# Recognition of a DUF6980 domain by a nanobody

The target was a DUF6980 domain-containing protein from Kribbella flavida.

Target sequence: MSDQCCDMMRNAIEVDDIPVFYRPRFRTWVLEQQDGLNTRWRLEYCPWCGVKLPSSLSEEWMTEMNRRGFGPRAQDDDLPADLLDDRWWKALGL

Starting nanobody sequence: QVQLVESGGGLVQAGGSLRLSCTASGRIEDDYALAWFRQAPGKEREFLATVLWSSGTTYYMDSVKGRFTISRDKGKNTVYLQMDSLKPEDTAVYYCTAKDIEDPEYDYWGQGTQVTVSS

The predicted pose of the binder on its target:
């Protein structure tokens, strides 16, 4: 069993090369607009099976980054590795 | 795309107060962080405070904590900086920023408003 909500979501990501992406750092699913500007649309529901997808942790991430003493202009190269993927929020039980 | 316009700067005596406003012309999405920076002559820009657009959660640098208050009004598409107990060293151009937390290349800056604190 994969981490995806259904076989269609898994196929879109792994086999069919559809521009749907999971962002472990923010626990968000996004659809990337093919406009060359890196525009992304957060998915609230799976477009195939209709299940409600997890809510974004973007504000929680910023709060945790700030709690650790990193300012809003900190670069990824300066951040601890666990803030760059799902480890930070799994450690918090989210 | 977001355009930010600051207002409320001016000349004030030490110990006085000012309230800065920053109004956005475009939609600010829920995953944005709004912030105030300042730049004194000959110095680098200095981060002061941030407010998360959706929740209203705030963070302050120690240098201004207790004296400055950041807030936002989603209905007016505006972020504020209330500055109390002003000191001459607070003299600077104050900038409002809006940055997408998840896609940080979307980082918008206002043109700044001058605050001058006389002794």
């Amino acid at each position: 069993m994969s981490d995806q909500c259904c076989d269609m979501m898994r196929n879109a990501i792994e086999v069919d090369d559809i521009p749907v992406f999971y962002r472990p750092r923010f626990r968000t699913w996004v659809l990337e607009q093919q406009d060359g500007l890196n525009t992304r649309w957060r998915l609230e529901y799976c477009p195939w099976c209709g299940v409600k997808l997890p809510s974004s942790l973007s504000e929680e991430w910023m709060t945790e980054m700030n709690r650790r003493g990193f300012g809003p202009r900190a670069q990824d190269d300066d951040l601890p590795a666990d803030l760059l993927d799902d480890r930070w929020w799994k450690a918090l039980g989210l | 795309q977001v355009q930010l316009v600051e207002s409320g700067g001016g000349l004030v005596q030490a110990g006085g107060s000012l309230r800065l406003s920053c109004t956005a012309s475009g939609r600010i999405e829920d995953d944005y962080a709004l912030a105030w920076f300042r730049q004194a002559p000959g110095k680098e820009r200095e981060f002061l405070a941030t407010v998360l657009w959706s929740s209203g959660t705030t963070y302050y640098m120690d240098s201004v904590k207790g004296r400055f208050t950041i807030s936002r009004d989603k209905g007016k598409n505006t972020v504020y900086l209330q500055m109390d107990s002003l000191k001459p060293e607070d003299t600077a151009v104050y900038y409002c920023t809006a940055k997408d937390i998840e896609d940080p290349e979307y980082d918008y800056w206002g043109q700044g408003t001058q605050v001058t604190v006389s002794s």

The site combined a helical stretch of the target (S58 to N66), strand residues R23, T28 and R42, and loop residues including F26, P72 and R73. The binder's CDR2 lay along the helix, CDR3 reached between the helix and R23, and framework aromatics met P72 and R73. Numbering is sequential along each chain and follows no antibody scheme.

All structures were computed, and every reported effect rests on a prediction of the interface, with nothing measured.

## 1. E29D

The E29D variant was predicted to bind far less avidly than the starting design, and was set aside. The binder's E29, in CDR1, had no consistent contact with the target, yet shortening it by one methylene left the complex without a reliable binding mode. The contacts did not explain the loss.

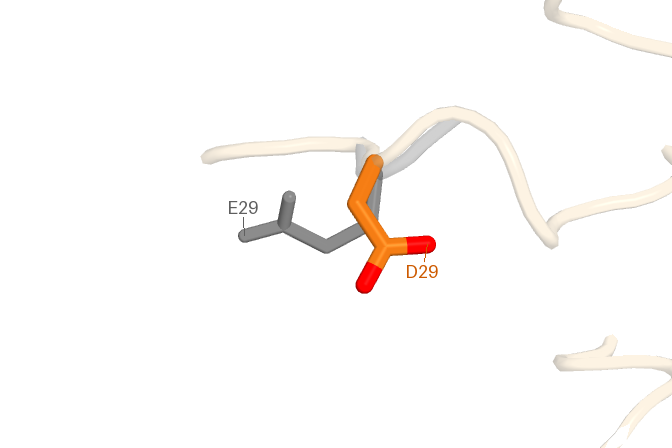
E29D laid onto the earlier pose, with the old side chain gray and the new one orange; target residues, blue in these close-ups, are too distant to appear. Only one of the repeated predictions is pictured each time, with dashes for its possible hydrogen bonds; the text goes by what most predictions agree on, which may be fewer bonds.

## 2. Y106R

Once Y106R was in the sequence, predicted affinity was higher, and the variant became the best design so far. In CDR3, tyrosine had hydrogen-bonded to the backbone of target L37, whereas arginine only grazed target L37, N38 and T39.

Elsewhere, target R73 gained a hydrogen bond from binder T97 and contact with K99, but lost contact with W109. Binder D103 lost its salt bridge to target R23. The benefit may have come from this wider rearrangement, since the arginine itself did little.

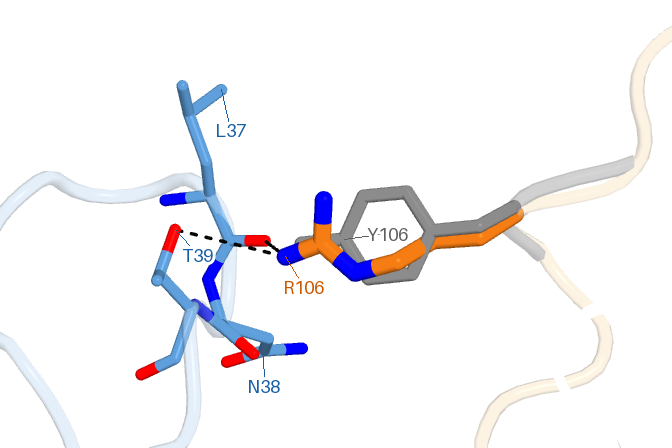
Y106R beside target L37, N38 and T39.

## 3. S54P

The modelled interface after S54P was much less stable than that of the best design so far, and the substitution was dropped. The backbone of this CDR2 serine had hydrogen-bonded to target E59. Proline still rested against E59 but lacked the bond. It has no amide hydrogen to donate and restricts backbone geometry, either of which could have spoiled the fit of the loop against the helix.

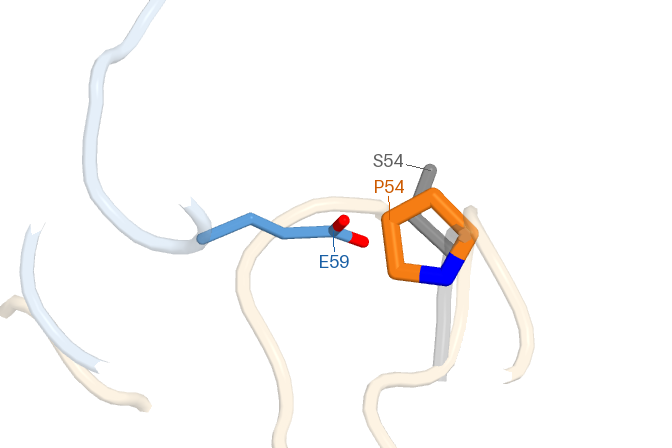
S54P beside target E59.

## 4. I101V

The I101V variant was classed as strongly affinity-reducing in the prediction and was discarded. Binder I101, in CDR3, had nestled against target S58, E59, W61 and M62. With valine, the binder could not be placed with confidence. The side chains differ by only one carbon, which suggested that this partly hydrophobic patch needed the full reach of isoleucine.

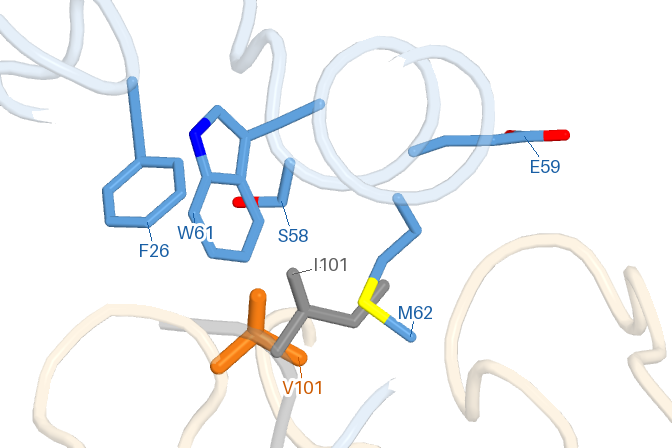
I101V with target F26, S58, E59, W61 and M62.

## 5. E102R

E102R was expected to leave the binder holding the target far less tightly, and was not kept. This CDR3 glutamate had formed salt bridges with target R23 and R42, hydrogen-bonded to S56, and lain against F26 and S58. The arginine variant yielded no dependable complex. Charge reversal presumably turned attraction to the target's arginines into repulsion.

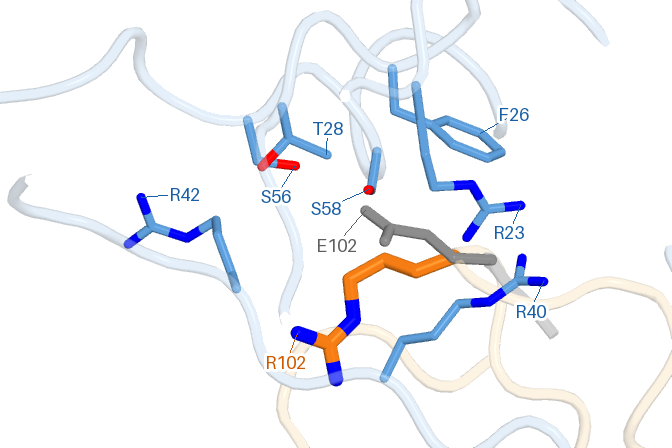
E102R among target R23, F26, T28, R40, R42, S56 and S58.

## 6. Y59W/I101E

The Y59W/I101E variant was predicted to bind less avidly than the best design so far, which stayed in place. In CDR2, Y59 had leaned on target N66; tryptophan hydrogen-bonded to it and reached P72. At binder position 101, glutamate kept contact with target W61, left S58, E59 and M62, and instead met F26, the R25 backbone and, through a salt bridge, R73.

The whole binder shifted. CDR1 found new partners in target R40 and W41, while binder S54 and S55 lost their backbone bonds to target E59. A charge may have been unwelcome in the patch that isoleucine had filled, but the two substitutions could not be judged separately.

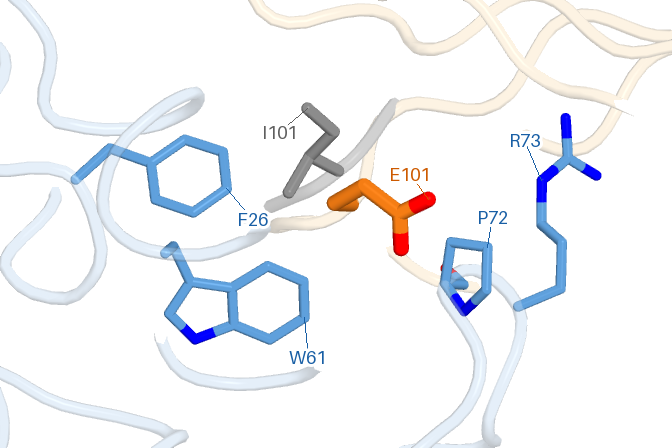
I101E with target F26, W61, P72 and R73, the old binder laid onto the new pose.

## 7. S54R

With S54R in the sequence, computed affinity rose, and this became the best design so far. Arginine preserved serine's backbone bond to target E59, lay along that residue, formed a salt bridge with E60 and hydrogen-bonded to the S56 backbone. A long cationic side chain plausibly suited this acidic part of the helix.

Binder D31, T50 and E102 also gained contacts, with target S56, P72 and T28 respectively. Binder K99 lost its bond to target P72, and I101 its contact with E59. Both losses had also accompanied S54P, so they were unlikely to explain that variant's decline alone.

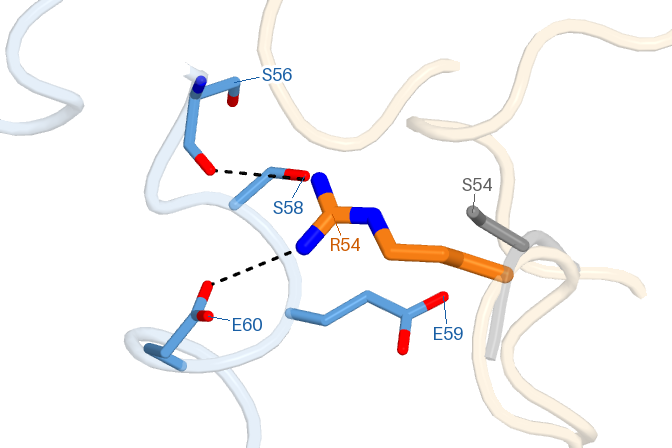
S54R with target S56, S58, E59 and E60.

## 8. E29D

The modelled interface after E29D, now made alongside S54R and Y106R, was about as stable as before, and the substitution was not adopted. Glutamate had no lasting partner, and aspartate merely brushed target R42. The contrast with variant 1 suggested that the earlier collapse reflected a more fragile starting complex, or an uncertain prediction, more than a need for glutamate.

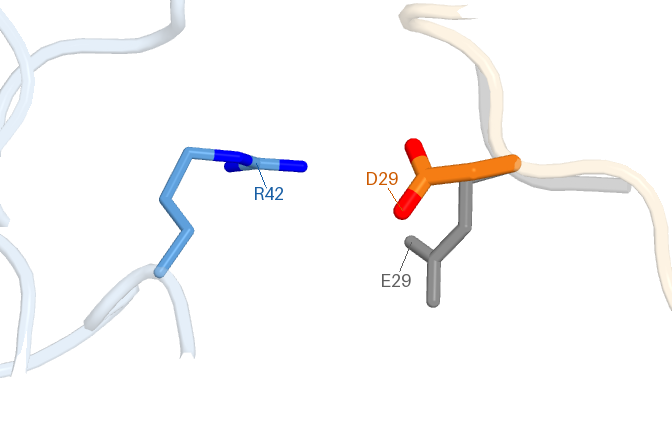
E29D near target R42.

## 9. I101T

The prediction classed I101T as strongly affinity-reducing, so isoleucine was retained. Threonine touched the same target residues, S58, W61 and M62. Elsewhere, binder R106 gained a hydrogen bond to target T39, while binder D31 and D103 lost their links to target S56 and R23. Like valine, threonine is shorter than isoleucine, and it is also polar. It probably covered the patch less well despite having the same neighbours.

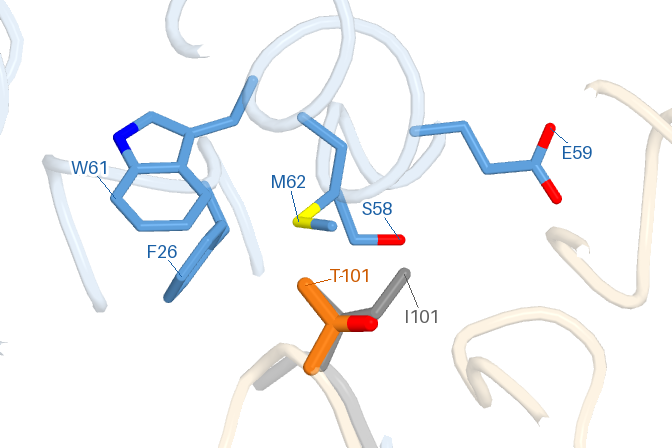
I101T with target F26, S58, E59, W61 and M62.

## 10. L52D/D103N

L52D/D103N was predicted to leave the binder attached far less tightly, and the pair was rejected. Binder L52, in CDR2, had sat against target E59 and M62, and D103, in CDR3, had formed a salt bridge with target R23, a contact that came and went between models. No convincing arrangement emerged for the variant. Aspartate would have put a negative charge beside E59 in place of a hydrophobic contact, and asparagine would have removed the charge facing R23. Either could have contributed.

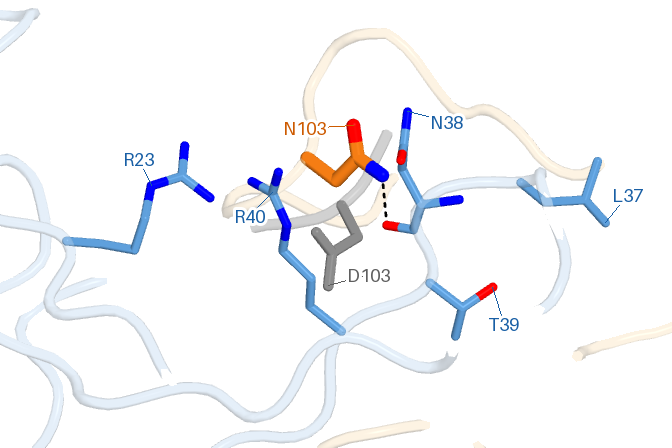
D103N with target R23, L37, N38, T39 and R40.

## 11. D30S/D31L

The D30S/D31L variant was expected to bind much less avidly than the best design so far and went no further. In CDR1, D30 had only skimmed target E59, whereas D31 had formed a salt bridge with R42 and hydrogen bonds with S56 and S58. The variant had no well-defined position on the target. Leucine may have been a poor match for these polar neighbours, although an effect of D30S on the loop could not be excluded.

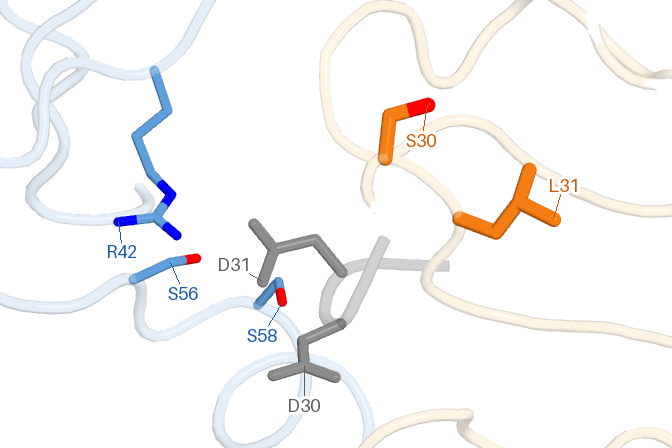
D30S/D31L laid onto the earlier pose, with target R42, S56 and S58.

## 12. A35G

After A35G, predicted affinity was essentially unchanged, and alanine stayed. This CDR1 residue had made only glancing contact with target R73, and glycine made none that persisted. The salt bridge between binder D103 and target R23 also disappeared, suggesting that neither contact mattered greatly here.

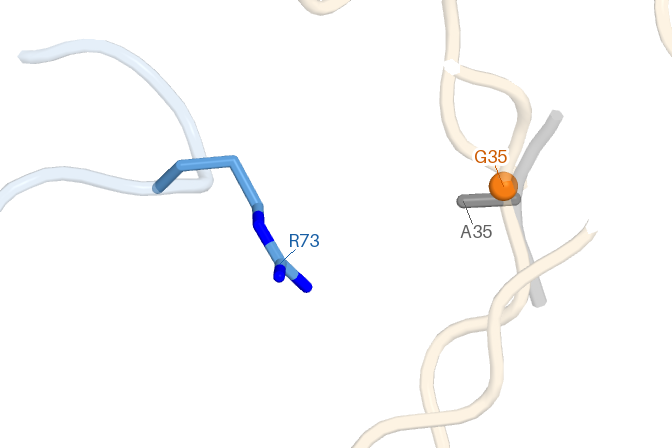
A35G near target R73.

## 13. D31T/T57I

The interface after D31T/T57I was predicted to be more stable, making this the best design so far. Threonine at binder position 31 stayed against target S58 but gave up aspartate's salt bridge to R42 and its hydrogen bonds to S56 and S58. In CDR2, T57 had no regular partner, and isoleucine lightly touched target T63. Binder R54 lost its bond to the target's S56 backbone.

The contacts did not account for the gain, and neither substitution could be credited alone. The D31 salt bridge was evidently dispensable in this setting, so its loss was probably not the whole explanation for variant 11.

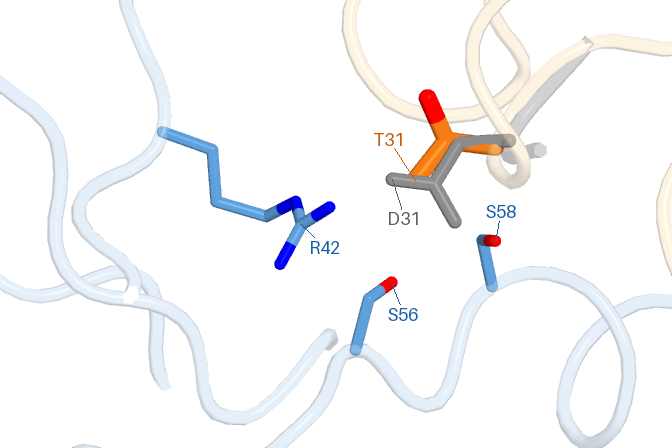
D31T with target R42, S56 and S58.

## 14. S55L

S55L was classed as roughly affinity-neutral in the prediction and was not carried forward. This CDR2 serine had hydrogen-bonded to target E59 through both backbone and side chain. Leucine kept the backbone bond and replaced the other with side-chain packing, while binder R54 lost a salt bridge to the same glutamate. The backbone interaction appeared to matter more than the hydroxyl.

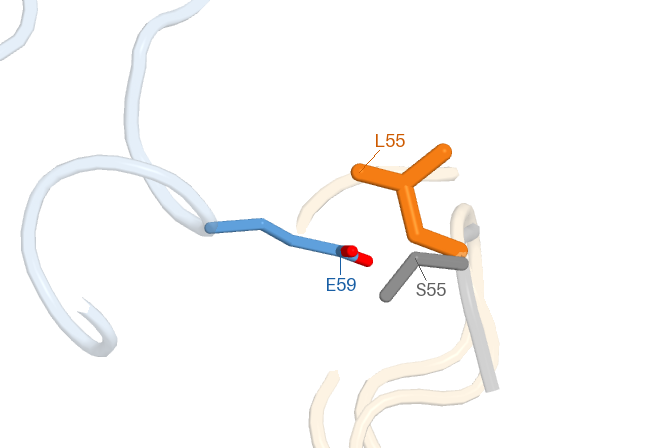
S55L beside target E59.

## 15. P104G

By prediction, P104G left the binder holding the target about as tightly, and proline was retained. Neither residue made sustained contact with the target from this CDR3 position. The loop apparently tolerated the added flexibility of glycine.

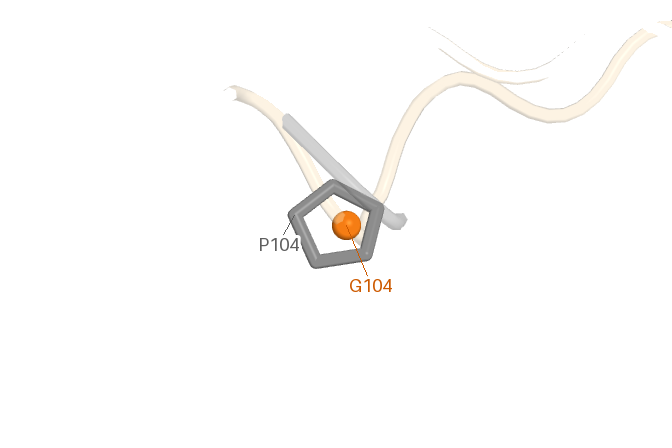
P104G, with no target residue near enough to be drawn.

## 16. T50Y

The T50Y variant was predicted to bind about as well as the best design so far, which it did not replace. In CDR2, threonine had touched target P72, and tyrosine extended to M62 as well. Binder R54 regained its bond to target S56, I101 again touched E59, and K99 no longer sat near the like charge of target R73. The larger ring could be accommodated, but these apparent improvements brought no clear benefit.

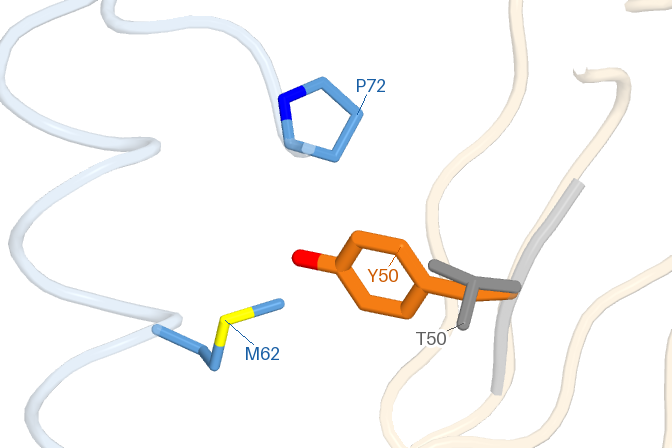
T50Y with target M62 and P72.

## 17. R54W

Once R54W was in the sequence, computed affinity was lower, and arginine was kept. Tryptophan maintained the backbone bond and side-chain contact with target E59, but could not reproduce the salt bridges to E59 and E60. Together with the serine and proline results, this suggested that the backbone bond provided a footing and that positive charge, more than bulk, added to it.

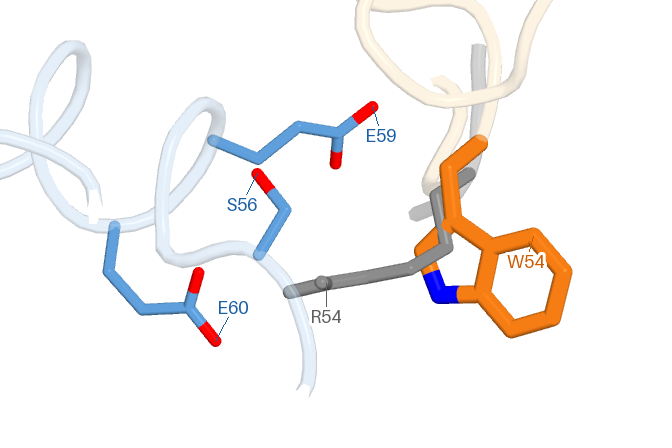
R54W with target S56, E59 and E60.

## The resulting design

The best design overall was variant 13, carrying D31T/S54R/T57I/Y106R. It was predicted to bind far better than the starting nanobody, with a confidently modelled interface.

Final sequence: QVQLVESGGGLVQAGGSLRLSCTASGRIEDTYALAWFRQAPGKEREFLATVLWRSGITYYMDSVKGRFTISRDKGKNTVYLQMDSLKPEDTAVYYCTAKDIEDPERDYWGQGTQVTVSS

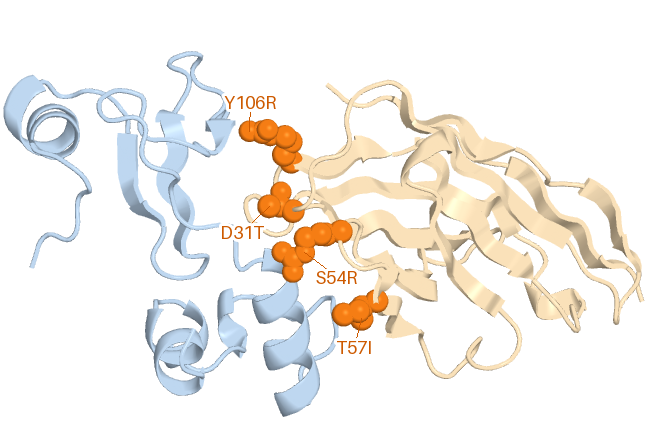
The whole final complex, with the target pale blue, the binder pale orange and side chains that differ from the start as orange spheres.

## What the target wants from a binder

The predictions favored a binder that gripped the target's helix with both CDR2 and CDR3. Binder positions 53 to 55 supplied backbone hydrogen bonds to target E59, and arginine at 54 complemented E59 and E60. Isoleucine at 101 covered target S58, W61 and M62, while glutamate at 102 faced R23. Binder L52 lay against target E59 and M62, and F37, F47 and Y59 covered the surface around N66, P72 and R73, although none of these was tested alone.

At the margins, the predictions favored arginine over tyrosine at binder position 106, and T31 together with I57. The substitutions tried at 35, 50, 55 and 104 made little difference, and the effect at 29 depended on the background.

The changes to avoid, on these predictions, were proline at 54 or loss of its positive charge, a shorter or more polar residue at 101, and charge reversal at 102. The pairs Y59W/I101E, L52D/D103N and D30S/D31L were also disfavored.